Mutating a minibinder against an aphid odorant-binding protein

Target, an odorant-binding protein from Aphididae: MALLIRPKTDGNDAIEEMKNTLYNICSTKYRITEVSKLKNNVKKSIISDDPTFKCFLKCCFDEMSLIDEDGIIDGDSMIQMTSDDDKLIAEQVIPNCIKTVKQDSCEAAFDFVSCVIKLNPSTAALLPL

Starting binder: MSKEEFYLRALREFIEAARELRRLAREGRGREAEKMYDRARRLLITVLWMMPNFPELTREAEPELEEAREIVEEFYERLARER

Computed backbone of the complex, before any changes:
């Protein structure tokens, strides 16, 4: 019973569960084996330009329906999903990193994350990574 | 739309998708069940991301939310066994 029924959810457990789910799905899809290292690097705002990592980023956004096949990112939904505490920062940063030109979606995800981190290194936590 | 209304809609849609998944699976409609599973899983990720912002709304929905999560988890485990 307890193994099939999750503990009562709260804010901290929910965010960690969300991240674990995304990382499991997307690391399996792109055959990434060092998941703990990947999580730690993203937490420190260390992003790799390796093509496989770029597609991992795209997968995370895609699982939340935040990027389409043309590489267009849904910044409005992303802002809607942020906490009230981070809304002003998200509204300042996210729109400045949105592009309207079609491009490869893995490259688009990488460029967006790189832009967010560059504008405000403390805002990587606003992303579903 | 307010963030509260956005969350409540995502939560309602997740619960509805999970219930539909269970119905499709019980009717033996495997391909449709897998599509509904994908929809429910994506909605759950959004719900989990926003959940810390709305603890009271989450608590009010707790029985239905926990039921829906159990449905999705059971289906995932079934898919994993079939691989």
């Amino acid at each position: 019973m307890a193994l099939l029924i999750r503990p009562k959810t709260d804010g901290n457990d929910a965010i960690e569960e969300m991240k674990n789910t995304l990382y499991n799905i997307c690391s399996t899809k792109y055959r990434i084996t060092e998941v703990s290292k990947l999580k730690n690097n993203v937490k420190k705002s260390i992003i790799s330009d390796d093509p496989t990592f770029k597609c991992f980023l795209k997968c995370c956004f895609d699982e939340m329906s935040l990027i389409d096949e043309d590489g267009i990112i849904d910044g409005d939904s992303m802002i809607q999903m942020t906490s009230d505490d981070d809304k002003l920062i998200a509204e300042q940063v996210i729109p400045n990193c949105i592009k309207t030109v079609k491009q490869d979606s893995c490259e688009a995800a990488f460029d967006f994350v790189s832009c967010v981190i560059k504008l405000n290194p403390s805002t990587a936590a606003l992303l579903p990574l | 739309m307010s963030k509260e209304e956005f969350y409540l809609r995502a939560l309602r849609e997740f619960i509805e998708a999970a219930r539909e998944l269970r119905r499709l699976a019980r009717e033996g409609r495997g391909r449709e069940a897998e599509k509904m599973y994908d929809r429910a899983r994506r909605l759950l990720i959004t719900v989990l991301w926003m959940m810390p912002n709305f603890p009271e709304l989450t608590r009010e929905a707790e029985p239905e939310l926990e039921e829906a999560r159990e449905i999705v988890e059971e289906f995932y485990e079934r898919l994993a066994r079939e691989r």

Every structure here is predicted, and every binding outcome is computed from those structures rather than measured.

1. The starting binder is the first reference. Its F6 rests against target Q80 and M81, while its W49 lies among target I15, M18, M64, M81, L127 and P128 and hydrogen-bonds to the M81 backbone. With F6->W + W49->Y, is modelled binding tightened or loosened? Prediction: Greatly loosened, by the look of it. The mutant cannot be placed reliably on the target. Tyrosine may fill the hydrophobic site less well than tryptophan, though the bulkier residue at position 6 could also contribute.

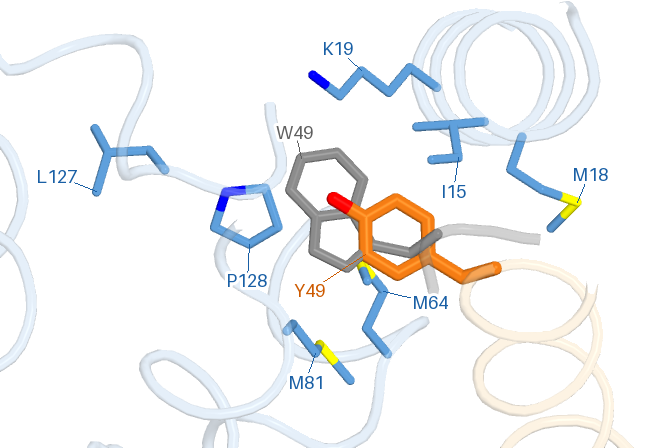
W49->Y near target I15, M18, M64 and M81, with the old side chain gray, the new one orange and target residues blue. In every panel, a dashed line is a polar contact in that particular model; the discussion ignores those that don't recur across predictions.

2. Binder F6 touches target Q80 and M81, and binder E70 has no lasting contact. Is F6->M + E70->Q expected to bind more tightly or more loosely than the reference? Prediction: More tightly, and this mutant becomes the reference. Binder M6 keeps only the Q80 contact, and Q70 stays clear of the target. On helix 2, binder I45 gains target E63, and W49 trades target L127 for L66. Flexible methionine may let the binder settle differently, but this pair alone cannot separate the two mutations.

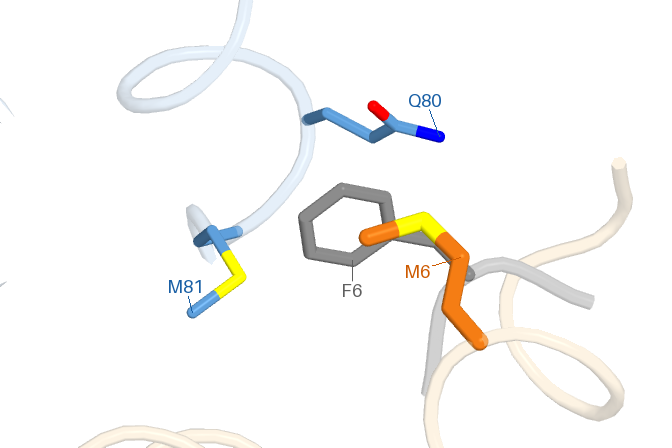
F6->M beside target Q80 and M81.

3. Binder K3 hydrogen-bonds to the backbone of target Q80 and T82 and pairs with D84. Binder M6 touches target Q80, and P63 has no regular partner. Could K3->R + M6->F + P63->A weaken the modelled interaction? Prediction: Yes, it likely weakens it a great deal. Binder R3 retains those polar links and F6 adds target S77 and M81, but the binder shifts. Its R41 loses target I25, and its I45 loses T21 and E63. Gains on helix 1 may come at the expense of helix 2.

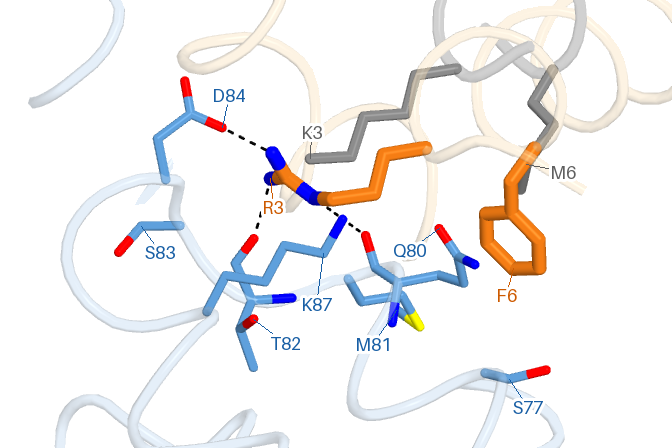
K3->R and M6->F near target S77, Q80, M81, T82, D84 and K87.

4. Binder M6, on helix 1, touches only target Q80. What happens to predicted affinity when M6->F is introduced alone? Prediction: Affinity falls sharply. The ring reaches target S77, Q80 and M81, while binder K3 loses its hydrogen bond to the Q80 backbone and W49 loses target L66. The contacts do not clearly explain so large a drop. Since Q70 is still present, the result suggests that methionine matters to the gain in mutant 2.

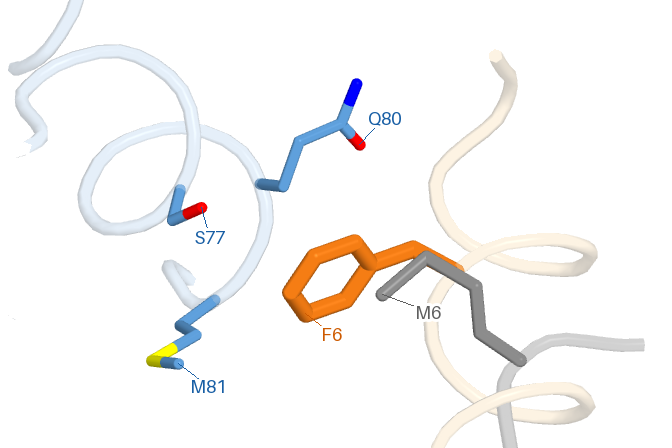
M6->F beside target S77, Q80 and M81.

5. Binder L48, on helix 2, lies against target A14, E17 and M18, while E62, on helix 3, makes no consistent contact. Is modelled binding preserved, improved or reduced following L48->Y + E62->W? Prediction: Strongly reduced. Binder Y48 leaves target E17, touches P7 and hydrogen-bonds to the I5 backbone, and W62 meets target R6 through T9. Binder I45 meanwhile loses target T21 and E63. The two large rings may engage the target's N-terminal stretch at the cost of the central fit.

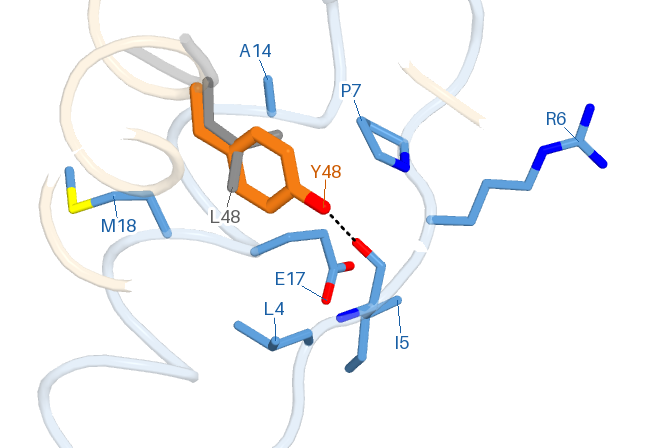
L48->Y near target I5, P7, A14, E17 and M18.

6. Binder M6 touches target Q80, L48 covers target A14, E17 and M18, and E66 has no stable partner. With M6->I + L48->A + E66->I, is modelled binding tightened or loosened? Prediction: Much loosened, it appears. No dependable bound arrangement emerges. Alanine is probably too short to cover the surface that leucine buries, although either of the other mutations may share the blame.

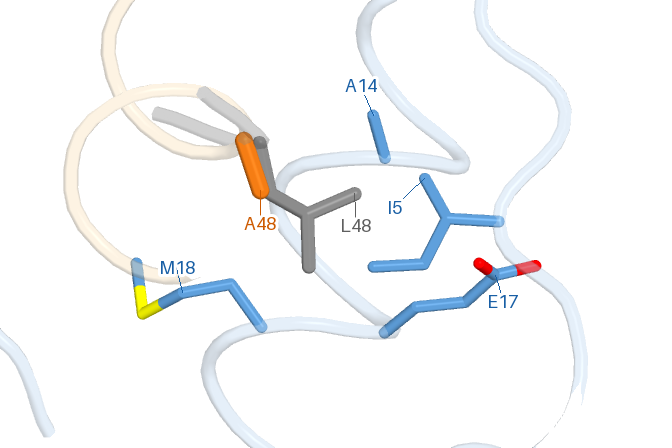
L48->A near target A14, E17 and M18.

7. Binder W49 sits among target M18, M64, L66, M81 and P128, whereas binder E66 holds no contact. Is W49->I + E66->Q expected to bind more tightly or more loosely than the reference? Prediction: Far more loosely, unfortunately. The mutant's position on the target is again uncertain. Isoleucine is hydrophobic but much smaller than tryptophan, so lost bulk is a plausible cause, though the pair does not isolate it.

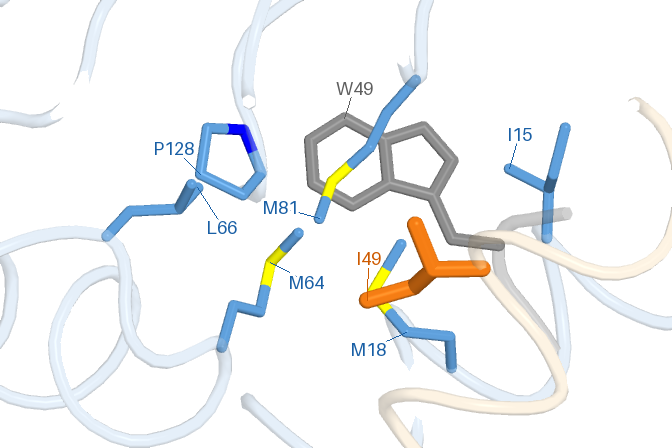
W49->I among target M18, M64, L66, M81 and P128.

8. On helix 3, binder R69 forms a salt bridge with target E17, while E66 has no regular partner. Could E66->R + R69->G weaken the modelled interaction? Prediction: Yes, it likely weakens it severely. Binder G69 offers no replacement for the salt bridge, and R66 only grazes target P7. Glycine also tends to destabilize helices, and the new arginine adds positive charge near the target's basic R6 and K8. Any of these effects could contribute.

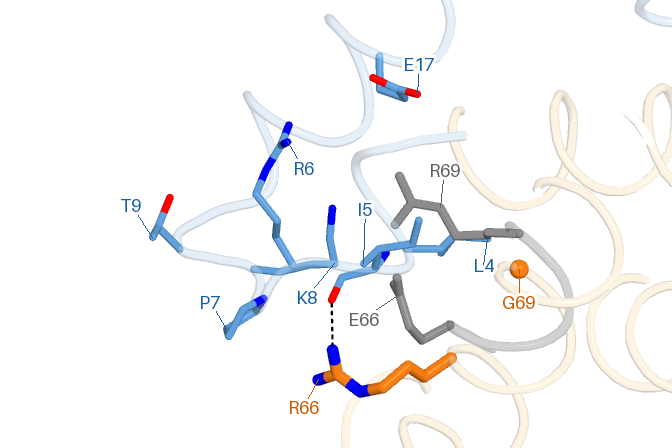
R69->G and E66->R near target R6, P7, K8 and E17.

9. Binder P52, on helix 2, nestles against target G11 and I15, and binder Y76 just brushes target N24. What happens to predicted affinity when P52->V + Y76->R is introduced? Prediction: Affinity falls steeply. The mutant has no convincing placement on the target. Proline's compact ring may suit the close approach to G11 and shape the end of the binder helix, but the arginine's effect cannot be separated out.

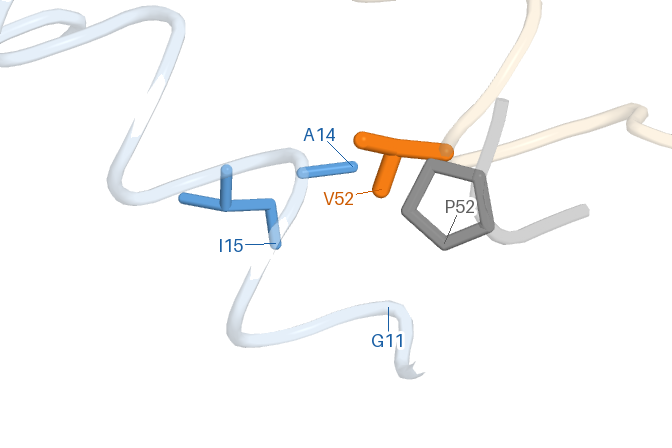
P52->V near target G11, A14 and I15.

10. Binder L48 contacts target A14, E17 and M18, and binder E62 has no lasting contact. Is modelled binding preserved, improved or reduced following L48->Y + E62->V? Prediction: Greatly reduced. Binder Y48 keeps target M18 but leaves A14 and E17, reaching I5 and the R6 backbone instead. Binder V62 stays out of contact. Tyrosine may fit poorly where leucine sits, although both Y48 mutants also remove the binder's E62.

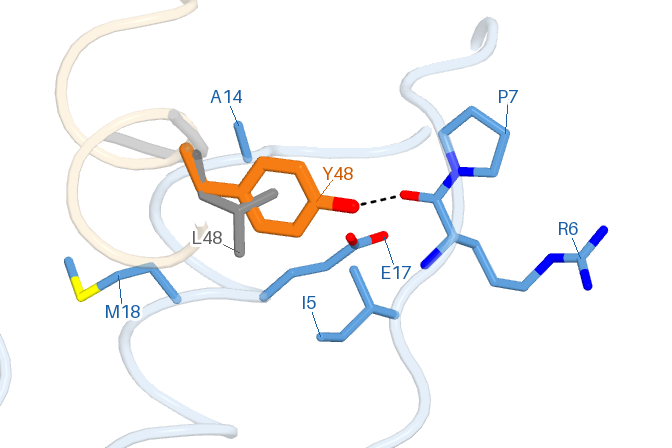
L48->Y near target I5, R6, A14, E17 and M18.

11. Binder I45, on helix 2, touches target M18, T21, L22, E63 and M64. With I45->L, is modelled binding tightened or loosened? Prediction: Tightened, by the look of it, and this mutant becomes the reference. Leucine meets the same target residues, while binder W49 gains target I15 and N53 gains S83. Leucine is just as hydrophobic but branches farther from the backbone and favors helices, which may seat helix 2 more snugly.

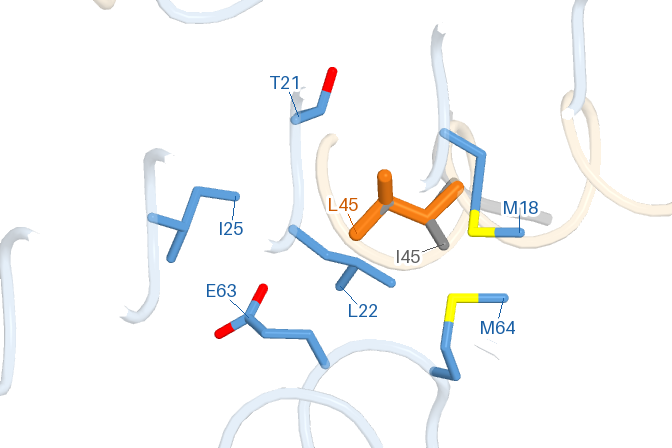
I45->L among target M18, T21, L22, E63 and M64.

12. Binder L45 now fills the patch formed by target M18, T21, L22, E63 and M64. Is L45->N expected to bind more tightly or more loosely than the reference? Prediction: More loosely. Asparagine retains only target M18 and M64. Its polar amide probably pays a price for shedding water in a largely nonpolar site, and it covers less of that site.

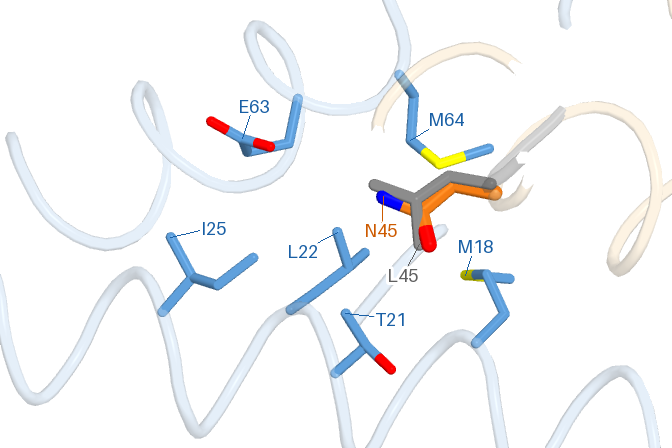
L45->N near target M18, T21, L22, E63 and M64.

13. Binder W49 reaches target I15, M18, M64, L66, M78, M81 and P128. Could W49->V weaken the modelled interaction? Prediction: Yes, it likely weakens it drastically. Valine still touches target I15, M18, M64 and M81 but falls short of L66, M78 and P128, and binder N53 loses target S83. This single mutation suggests that hydrophobicity alone is insufficient. The site seems to need tryptophan's size and shape, consistent with the tyrosine and isoleucine mutants.

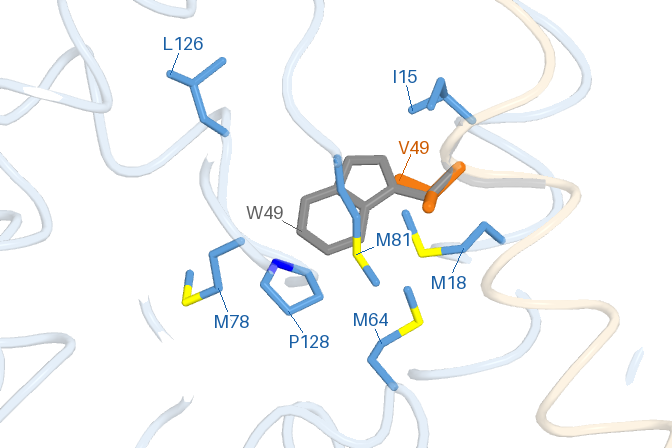
W49->V among target I15, M18, M64, M78, M81 and P128.

14. Binder L45 lies against target M18, T21, L22, E63 and M64, while binder A80 has no regular contact. What happens to predicted affinity when L45->T + A80->L is introduced? Prediction: Affinity drops a long way. Binder T45 hydrogen-bonds to the backbone of target E63 but gives up leucine's packing, and W49 loses target M78. Binder L80 finds no partner. As with asparagine, a smaller polar side chain seems a poor trade here, though L80 may also play a part.

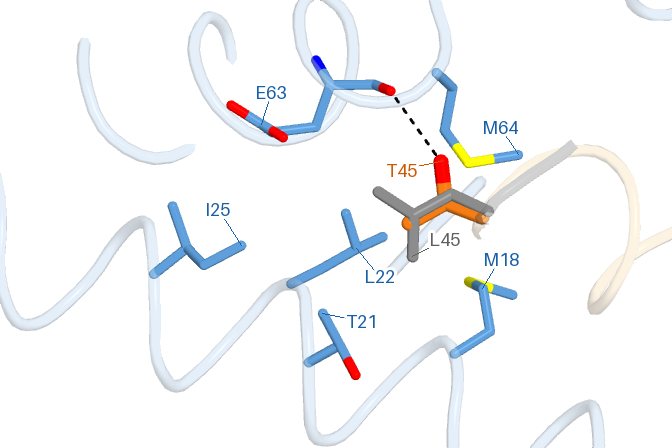
L45->T near target M18, T21, L22, E63 and M64.

15. Binder Y37 touches target L3, and E73 skims target L4. Binder R42 forms salt bridges with target D62 and E63 and hydrogen-bonds to the D62 backbone. Is modelled binding preserved, improved or reduced following Y37->F + R42->K + E73->M? Prediction: Reduced. Binder K42 still touches target E63 but makes none of those polar links, F37 loses L3, and M73 only brushes target R6. Binder E66 also loses a salt bridge to R6. Arginine's broad, forked tip may span the acidic pair better than lysine can, though the causes remain entangled.

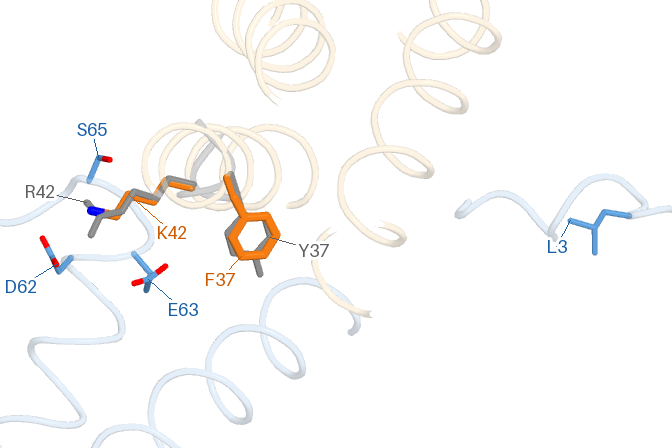
R42->K and Y37->F near target L3, D62 and E63.

16. Binder K3 touches target Q80, hydrogen-bonds to the T82 backbone and pairs with D84. Binder M6 touches target Q80, and R78 has no stable partner. With K3->R + M6->F + R78->E, is modelled binding tightened or loosened? Prediction: Tightened, it seems, and this mutant becomes the reference. Binder R3 keeps those links, adds a backbone hydrogen bond to target Q80 and lies against K87 despite their like charges. Binder F6 adds target S77 and M81, while E78 stays out of contact. The same R3 and F6 appear in mutant 3, which fares badly, so context evidently matters. This binder has L45 and E78 and keeps P63, and the contacts do not reveal which difference counts.

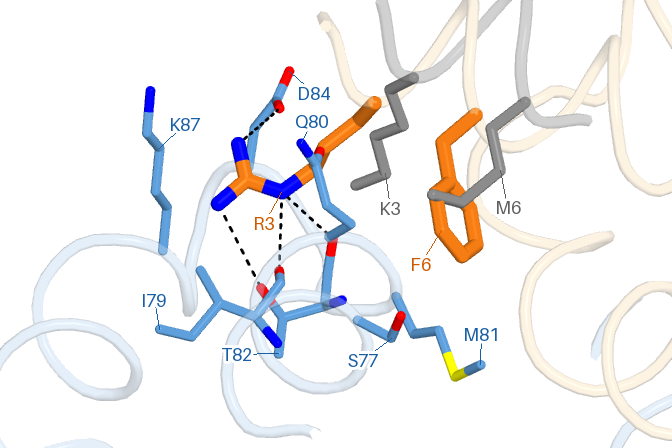
K3->R and M6->F near target S77, Q80, M81, T82, D84 and K87.

17. Binder Y76, on helix 3, hydrogen-bonds to the backbone of target M1 and rests against target L3. Is Y76->I expected to bind more tightly or more loosely than the reference? Prediction: Neither; it binds about as well, and the reference keeps Y76. Isoleucine loses both contacts, which suggests that this hold on the target's N-terminal tip contributes little.

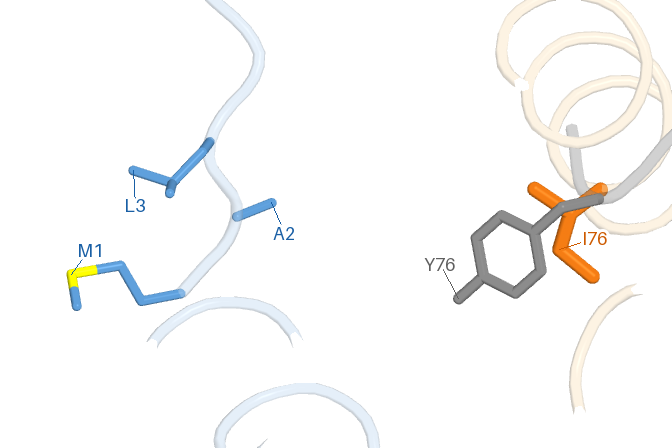
Y76->I near target M1, A2 and L3.

Mutant 16 is the best design overall, with a confidently modelled interface and far better predicted binding than the start. It carries K3->R + I45->L + E70->Q + R78->E, with position 6 back at phenylalanine.

Final binder: MSREEFYLRALREFIEAARELRRLAREGRGREAEKMYDRARRLLLTVLWMMPNFPELTREAEPELEEARQIVEEFYEELARER

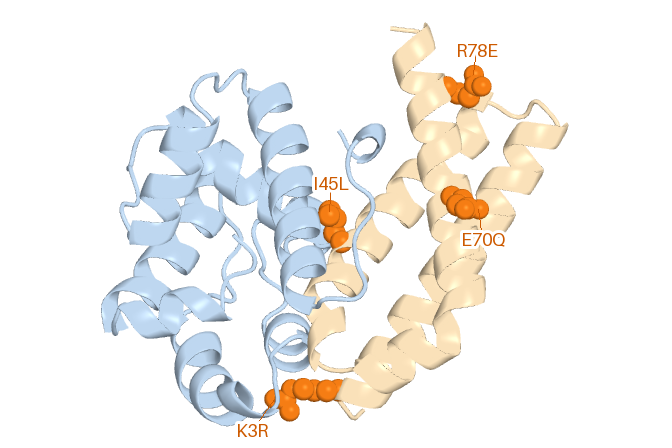
The whole final complex, with the target pale blue, the binder pale orange and side chains that differ from the start as orange spheres.

The predictions favor a hydrophobic core on binder helix 2. Tryptophan at 49 fills the site lined by target I15, M18, M64 and M81, and leucine at 45 does better than isoleucine against target M18, T21 and M64. Leucine at 48 and proline at 52 also look worth keeping beside target A14 and G11, though they are changed only in combinations.

Around that core, the favored binder uses arginines to meet acidic target residues: R41 with E63, R42 with D62 and E63, R69 with E17, and R3 with D84. Binder E66 and E73 pair with target R6. Position 6, beside target Q80, takes methionine or phenylalanine depending on the rest of the sequence.

The predictions disfavor smaller residues at 49, polar residues at 45, and mutants that put tyrosine or alanine at 48 or give up the salt bridges of R42 or R69. Extra contacts with the target's N-terminal stretch appear to be no substitute for a well-filled central site.